W95, a tryptophan on a strand of the target, is the most distinctive residue of this site: a broad aromatic surface beside a helix that carries both greasy and charged side chains. The target is UPF0102 protein ADN00_15205 from Chloroflexota. Everything below, structures and outcomes alike, was computed; nothing was measured in an assay.

Target sequence: MKRTKQQTGRIGEQLAADFLTRQGFEIAGRNVRTSSGEIDLLARRGDLLVFVEVKTRTSTRFGFPEEAITPKKMARMMACAEEYLQNHAECDQEWRLDVISILAENSRNDPQIEWFENVFS

The binder is a nanobody, numbered sequentially along the chain shown rather than by an antibody scheme.

Starting binder sequence: QVQLVESGGGLVQAGGSLRLSCAASGSTSGIKVMGWYRQAPGKQRELVAAILSSGRIFYADSVKGRFTLSRDNAKNTVYLQMNSLKPEDTAVYYCNVYIRGEYWGQGTQVTVSS

In silico complex, binder last:
């Protein structure tokens, strides 16, 4: 089955959302727009709010370790989080930035998921 | 356009201290994030510390308790106080500012000798 780039991204985001739900998170938002860009997923568990970048790949041909978020992406993620927090008056809420990398090499039901919690650590 | 002026790098012995500063000038209205990244030889550039417009500060785990980031809002300047320096802190340190896009300083060398 052929998938467009948009369809691949939606599948990856759904897989990441399902994964986070299994970890006890509630999905509080998807594709949340800010003036600095979009937040792929926003997840909540208790008092913790997590801003999530989702990376979906169908191949490891060009190397797999996107383990390091580029400095440019990091700066954008922080700017998006700051804008969101300023608009939602959540002054005492714990929050962090996560990356979820999904490798879906084919249409099988077993994608590989890597979860990089708190990319500041 | 935004200009970044970095200062404060240099050579210091292990256990010593340095203070970096970065002043942003030009079209600086609406700064969302200011901070420092570093790049050691053969390694990728990594976040060291950042301060959000709200005042919230983040530190890399490797520098927590040793480095302190502060900001002077009137001068659009951030300071990185680096204490208890270790040889593994040796790197080029880059100032980073995010407004509607990112701006980078030219980098300042910090060398920690044992």
């Amino acid at each position: 089955m052929k998938r467009t780039k948009q369809q691949t991204g939606r599948i990856g985001e759904q897989l990441a959302a399902d994964f986070l739900t299994r970890q006890g998170f509630e999905i509080a938002g998807r594709n949340v727009r800010t003036s600095s860009g979009e937040i792929d997923l926003l997840a909540r568990r208790g008092d913790l709010l997590v801003f999530v970048e989702v990376k979906t790949r169908t191949s490891t041909r060009f190397g797999f370790p996107e383990e390091a978020i580029t400095p440019k992406k990091m700066a954008r993620m922080m700017a998006c989080a700051e804008e969101y927090l300023q608009n939602h008056a959540e002054c005492d809420q714990e929050w962090r930035l996560d990356v979820i990398s999904i490798l879906a090499e084919n249409s099988r039901n077993d994608p590989q998921i890597e979860w990089f919690e708190n990319v500041f650590s | 356009q935004v200009q970044l002026v970095e200062s404060g790098g240099g050579l210091v012995q292990a256990g010593g201290s340095l203070r970096l500063s970065c002043a942003a000038s030009g079209s600086t209205s609406g700064i969302k994030v200011m901070g420092w990244y570093r790049q050691a030889p053969g390694k990728q550039r990594e976040l060291v510390a950042a301060i959000l417009s709200s005042g919230r500060i983040f530190y890399a785990d490797s520098v927590k308790g040793r480095f302190t980031l502060s900001r002077d809002n009137a001068k659009n300047t951030v300071y990185l106080q680096m204490n208890s320096l270790k040889p593994e802190d040796t790197a080029v340190y880059y100032c980073n500012v995010y407004i509607r896009g990112e701006y980078w300083g030219q980098g300042t060398q910090v060398t920690v000798s044992s």

In the starting model, the binder's L52, R56 and F58, all in CDR2, lay against target W95. S53 and S54 hydrogen-bonded to E82 on the target helix. From CDR1, V33 met M78 and A79, while K32 paired with the acid E83. In CDR3, Y98 covered S36, A75, R76 and A79, and E102 sat against K72. Framework residues Y37, R45 and W104 touched P71 at the edge.

## Variant 1: S54->R + E102->K

The first variant changed both ends of the interface. Binder S54, in CDR2, hydrogen-bonded to target E82 through its backbone and its side chain. Binder E102, in CDR3, rested against target K72. Both substitutions brought in long, positively charged side chains.

The pair ranked lower than the starting design, which remained the running best. The model placed neither new side chain reliably, so there are no new contacts to interpret. Lysine at 102 would bring like charge toward K72, a possible reason for the drop, but the two substitutions were not separated.

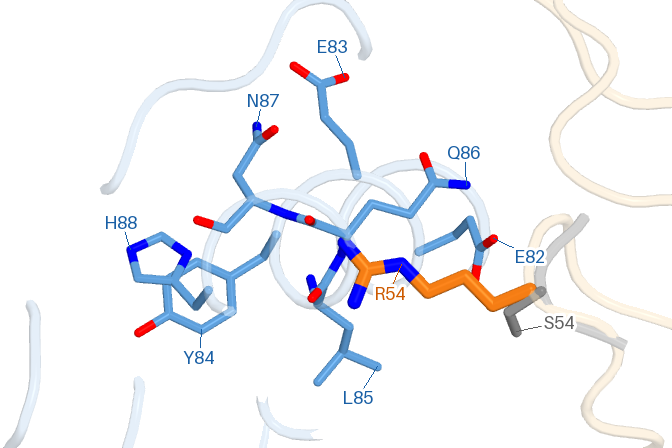
S54->R laid onto the earlier design's pose, with the old side chain in gray, the new one in orange and target residues, including E82, E83 and Q86, in blue. The close-ups each come from a single predicted structure, whose polar contacts are dashed; some don't hold up in repeat predictions, and the text doesn't count them.

## Variant 2: L52->R + S53->K

Here two neighbors in CDR2 changed together. Binder L52 nestled against target E82 and W95. Binder S53 hydrogen-bonded to E82 through its backbone, and its side chain hydrogen-bonded to E82 and Q86.

This was a poorer predicted binder, and the starting design stayed in place. Again the new side chains had no dependable placement. Positive charge near E82 might sound attractive, but arginine also replaced a greasy side chain beside W95, and that cost may have outweighed any gain. The result belongs to the pair.

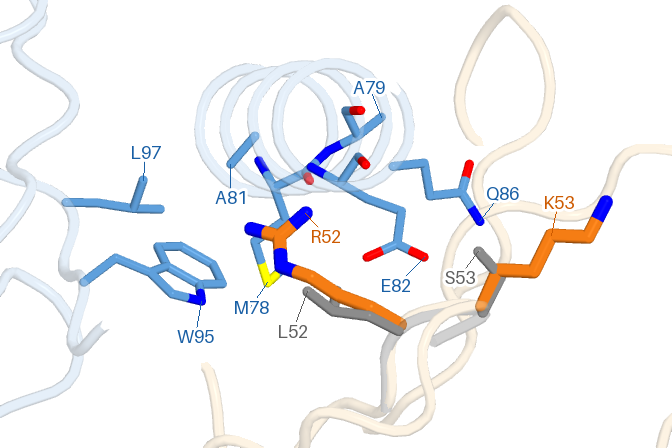
L52->R + S53->K laid onto the earlier design's pose, near target M78, E82, Q86 and W95.

## Variant 3: I99->E + R100->D

These substitutions fell in the middle of CDR3, between Y98 and E102. Neither I99 nor R100 held a lasting contact with the target. The variant exchanged a greasy residue and a positive one for two acids.

Predicted affinity rose by a large margin, and both substitutions were carried forward. E99 and D100 still made no lasting contact of their own. Elsewhere, L52 gained contact with target M78, while K32 lost its links to S35 and E83, and R45 lost P71. The contacts do not account for so large a gain. One inference is longer-range attraction: the loop became more acidic near a stretch of target helix that carries K72 and R76.

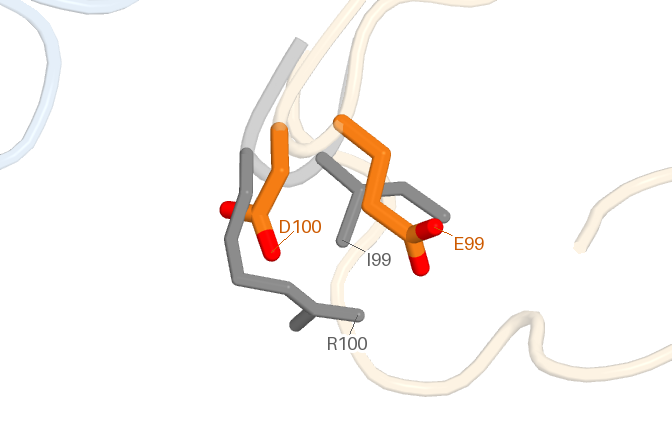
I99->E + R100->D in CDR3, with no target residue close enough to be drawn.

## Variant 4: G101->D

The next substitution added another acid to the same loop. Binder G101, with no side chain to offer, had no lasting contact with the target.

The variant ranked higher and became the running best. D101 formed a salt bridge with target K72. Because this was a single substitution, the gain can be assigned to it, and the pairing of opposite charges is the likely reason.

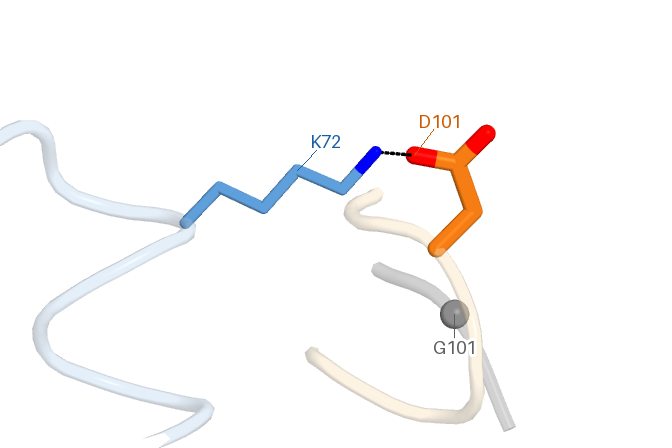
G101->D beside target K72.

## Variant 5: S53->G

Binder S53 now hydrogen-bonded to target E82 through both its backbone and its side chain. Glycine removed the side chain and left the backbone.

The predicted ranking was essentially unchanged, so S53 was kept. G53 retained the backbone hydrogen bond to E82 and lost only the one from the side chain. That side-chain bond therefore seems to have been worth little in the model.

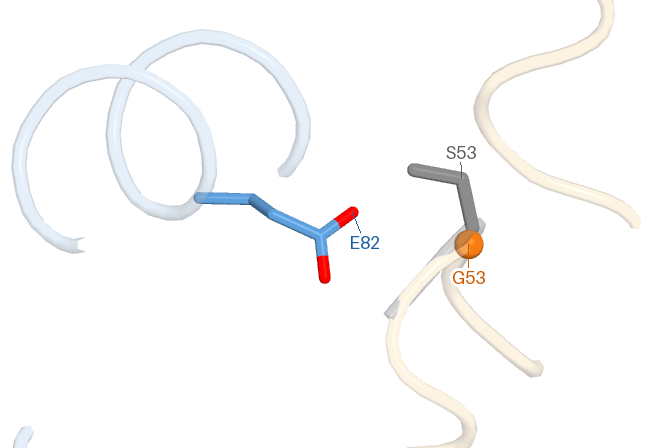
S53->G beside target E82.

## Variant 6: S53->M + F58->A

Starting again from S53, this variant put a longer, greasy side chain at 53 and cut down its CDR2 neighbor at 58. S53 held the two hydrogen bonds to target E82 just described. F58 spread its ring over target M78, W95 and F120.

The combination was computed to be favorable, and both substitutions were carried forward. M53 kept the backbone hydrogen bond to E82, and A58 kept contact with F120 alone. Binder R56 gained a salt bridge with E82 and contact with L85, and D61 gained a backbone-to-backbone hydrogen bond with F120. V33 lost its contact with A75. The new charge pairing at R56 may have repaid the lost aromatic contact, but the model does not show which substitution mattered more.

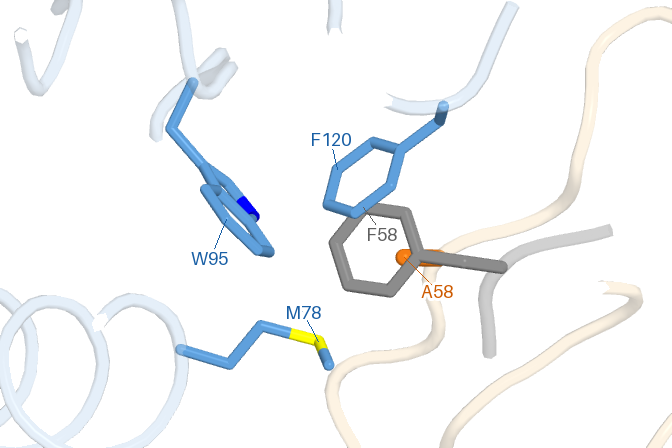
F58->A near target M78, W95 and F120.

## Variant 7: A58->T + Y98->H

One substitution enlarged the newly shortened position 58, where A58 touched target F120. The other exchanged the CDR3 tyrosine Y98, which lay across target A75, R76 and A79, for a smaller and more polar ring.

Predicted affinity fell sharply, and the running best did not change. T58 still touched F120, while H98 kept A75 and A79 but lost R76. Two salt bridges also disappeared, R56 with E82 and D101 with K72, although R56 gained a hydrogen bond to the backbone of C91. The loss of those charge pairs is a plausible reason; the share owed to each substitution is unknown.

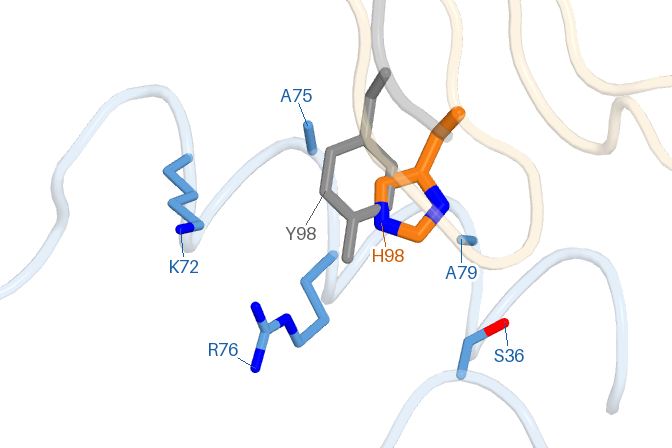
Y98->H near target S36, K72, A75, R76 and A79.

## Variant 8: V33->Y + Y59->R

Binder V33, in CDR1, fitted against target M78 and A79. Y59, at the end of CDR2, had only marginal contact with target F120. The variant placed a much larger side chain at 33 and a positive charge at 59.

It ranked far lower and was set aside. Y33 touched A75 and M78 but no longer A79, and R59 stayed as marginal as its predecessor. L52 lost M78, and R56 lost its salt bridge with E82. The added bulk at 33 may have disturbed its surroundings, though the paired substitution leaves that unproven.

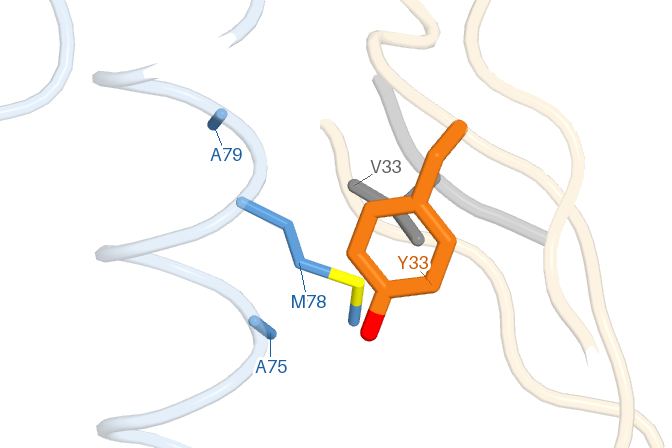
V33->Y near target A75, M78 and A79.

## Variant 9: Y98->L

This variant tested position 98 alone. Y98 still covered target A75, R76 and A79; leucine is greasy too, but smaller and not aromatic.

It was a much poorer predicted binder, so Y98 stayed. L98 kept A75 and R76 but lost A79. New hydrogen bonds appeared elsewhere, from R56 to the backbone of C91, from D61 to S121 and from the D100 backbone to R76, while the D61 backbone lost its bond with F120. Those gains did not rescue the ranking. The smaller side chain probably covered the helix less well.

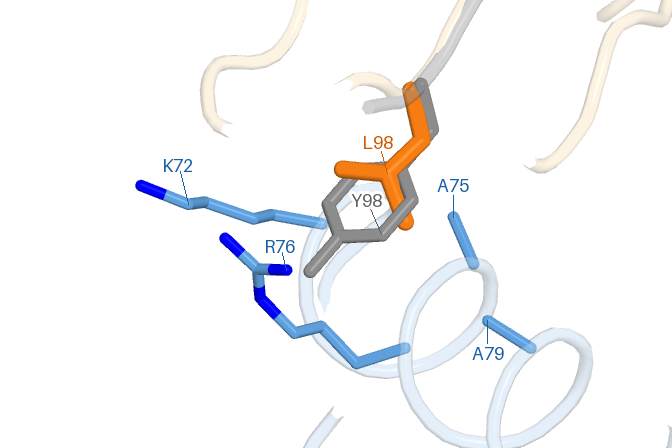
Y98->L near target K72, A75, R76 and A79.

## Variant 10: Y59->W + Y98->M

Two aromatic positions changed at once. Y59 had its slight contact with target F120, and Y98 its broad one with A75, R76 and A79. The variant put a larger ring at 59 and a long, flexible, greasy chain at 98.

The predicted ranking dropped steeply, and neither substitution was kept. W59 added no real contact. M98 reached K72 and A75 but gave up R76 and A79. Losing the tyrosine's coverage is a reasonable suspect, with the change at 59 as a confounder.

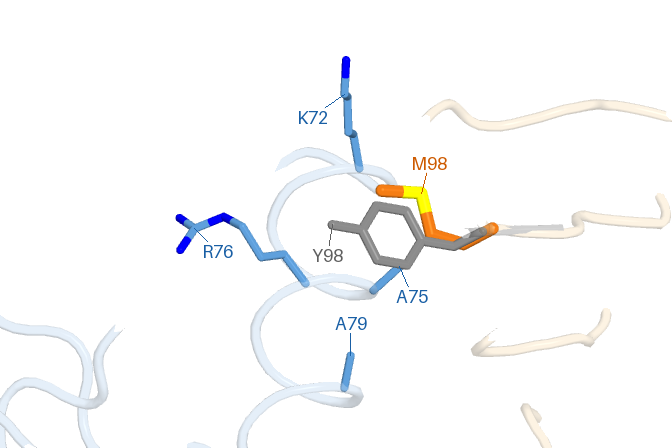
Y98->M near target K72, A75, R76 and A79.

## Variant 11: L52->K + Y98->H

Binder L52 now touched target M78, E82 and W95, and Y98 held its usual place over A75, R76 and A79. Lysine brought charge to the first position, and histidine returned at the second.

The variant was computed to be strongly unfavorable. Neither new side chain could be placed with confidence, so contacts offer no explanation. Putting a charged group where leucine met M78 and W95 is a likely cost, but the histidine may have contributed as well.

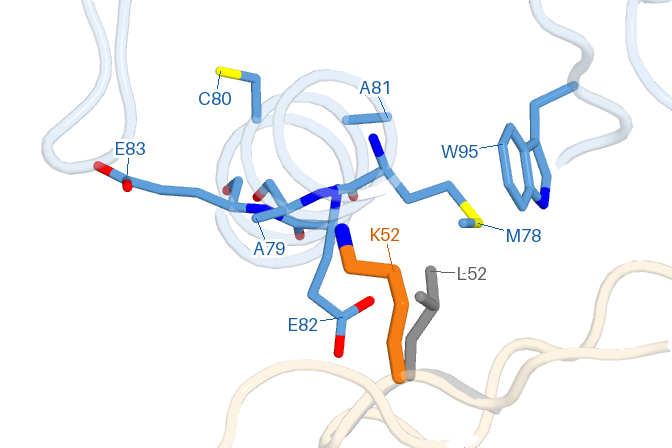
L52->K laid onto the earlier design's pose, near target M78, E82 and W95.

## Variant 12: L52->F

Position 52 was then changed alone. Phenylalanine kept the greasy character of L52, which met target M78, E82 and W95, but added size and a ring.

Even so, predicted affinity fell a long way, and L52 remained. F52 touched the same three target residues. What disappeared were the backbone hydrogen bonds from M53 and S54 to E82. The larger side chain may have pushed this stretch of CDR2 out of place.

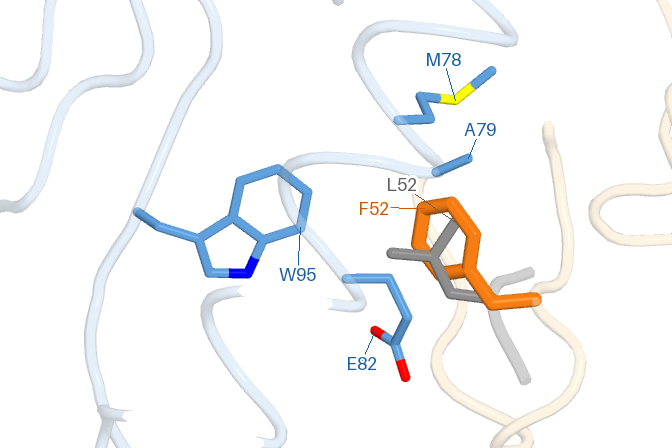
L52->F near target M78, A79, E82 and W95.

## Variant 13: S54->D

Binder S54 hydrogen-bonded to target E82 through backbone and side chain, and also touched Q86. Aspartate is only a little larger than serine but carries a negative charge.

The variant ranked far lower, and serine was retained. The model settled the binder in a different pose, with D54 against M78 and close to E82. Repulsion between two acids is the simplest reason, though the changed pose makes a contact-by-contact comparison unsafe.

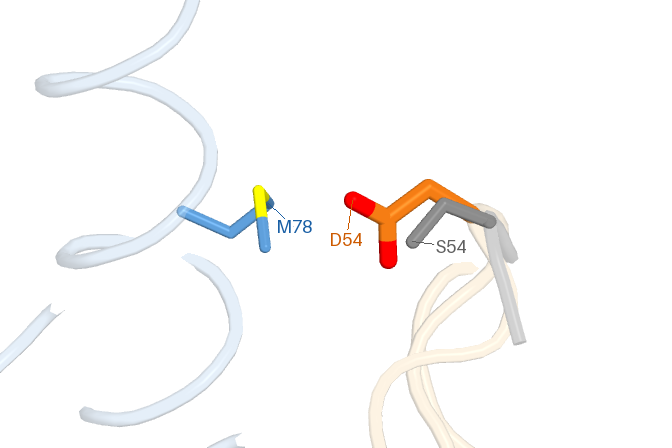
S54->D near target M78, with the earlier binder laid onto the variant's pose.

## Variant 14: Y98->Q

Position 98 was tested alone again. Glutamine is polar and flexible, and it replaced the aromatic ring that lay over target A75, R76 and A79.

The result was a far poorer predicted binder, and the running best stood. Q98 touched A75 and A79 but not R76. K32 regained its hydrogen bond to S35, and R45 its contact with P71, yet L52 lost M78 and the salt bridges R56–E82 and D101–K72 were gone. Losing the aromatic surface probably weakened the hold on the helix.

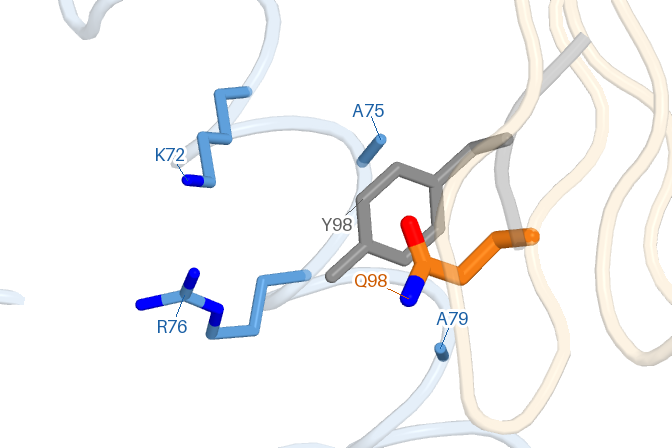
Y98->Q near target K72, A75, R76 and A79.

## Variant 15: Y98->D

The same tyrosine, with the same three target neighbors, was replaced by a short acid. Target R76 and K72 are nearby, so opposite charge might have been expected to help.

Predicted affinity instead fell heavily, and Y98 was kept. D98 had no reliable placement. The likely reason is that a small charged group cannot replace the tyrosine's broad contact with A75 and A79.

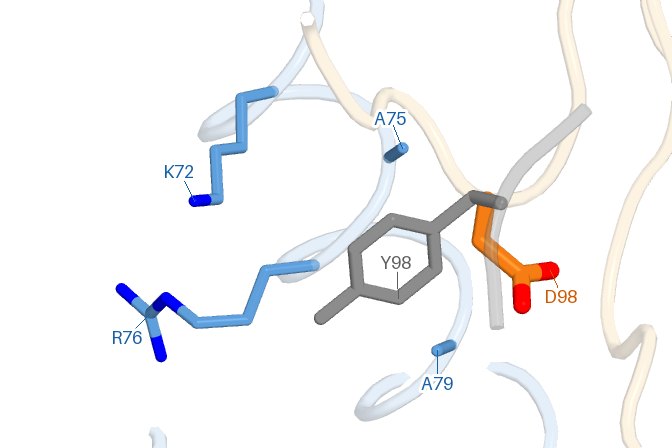
Y98->D laid onto the earlier design's pose, near target K72, A75, R76 and A79.

## Variant 16: L52->I + D101->N

Binder L52 touched target M78, E82 and W95, while D101 formed the salt bridge with K72. Isoleucine is close to leucine in size but differently branched; asparagine resembles aspartate without its charge.

The pair ranked far below the running best and was not adopted. Neither new side chain was placed confidently. Losing the negative charge opposite K72 is a plausible cost, but the isoleucine may share the blame.

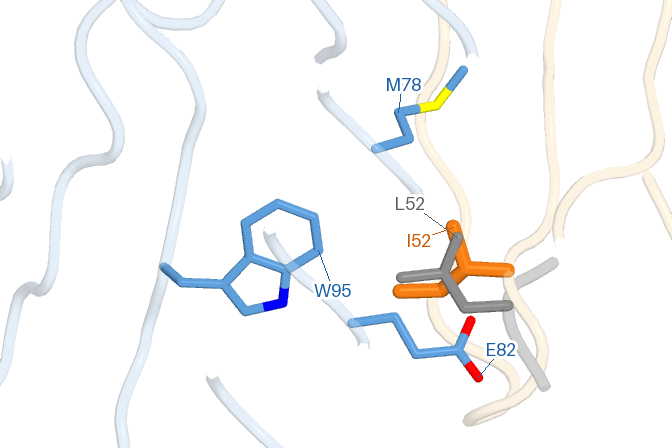
L52->I near target M78, E82 and W95.

## The final design

The overall best was the design reached with S53->M + F58->A, which also carried I99->E, R100->D and G101->D. It ranked far higher than the start, with moderate confidence in its predicted interface.

Final binder sequence: QVQLVESGGGLVQAGGSLRLSCAASGSTSGIKVMGWYRQAPGKQRELVAAILMSGRIAYADSVKGRFTLSRDNAKNTVYLQMNSLKPEDTAVYYCNVYEDDEYWGQGTQVTVSS

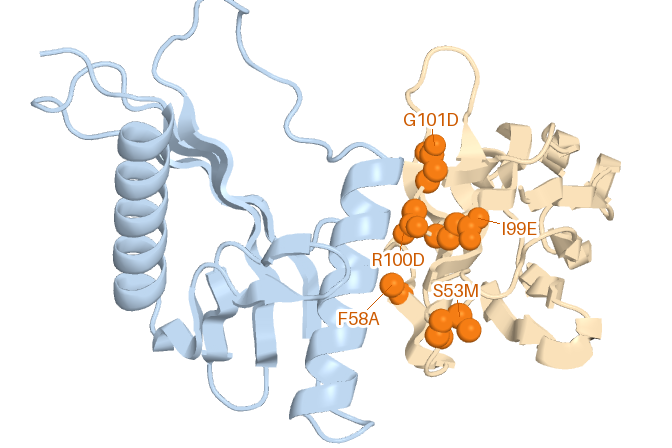
The whole final complex, with the target in pale blue, the binder in pale orange and the side chains that differ from the start as orange spheres.

## What this target wants from a binder

The predictions favor a greasy center with charges matched around it. At 98, keep tyrosine over A75, R76 and A79: leucine, glutamine and aspartate each failed alone, and histidine and methionine failed in pairs. At 52, keep leucine against M78 and W95. Phenylalanine failed alone, while arginine, lysine and isoleucine failed only in company.

Near E82, favor a small, uncharged serine at 54 and avoid an acid there; arginine is doubtful, having been tried only in a pair. Position 53 is more tolerant, since glycine changed little and methionine was accepted alongside F58->A. Alanine at 58 came with a useful R56–E82 salt bridge, but its own effect was not isolated. Valine at 33 is best left alone, although tyrosine there was tested only with a second substitution.

Opposite K72, favor an acid at 101, the best-supported gain. Acids at 99 and 100 helped strongly as a pair, for reasons the contacts leave open. Added positive charge in this loop looks unwise, though E102->K was never tested by itself.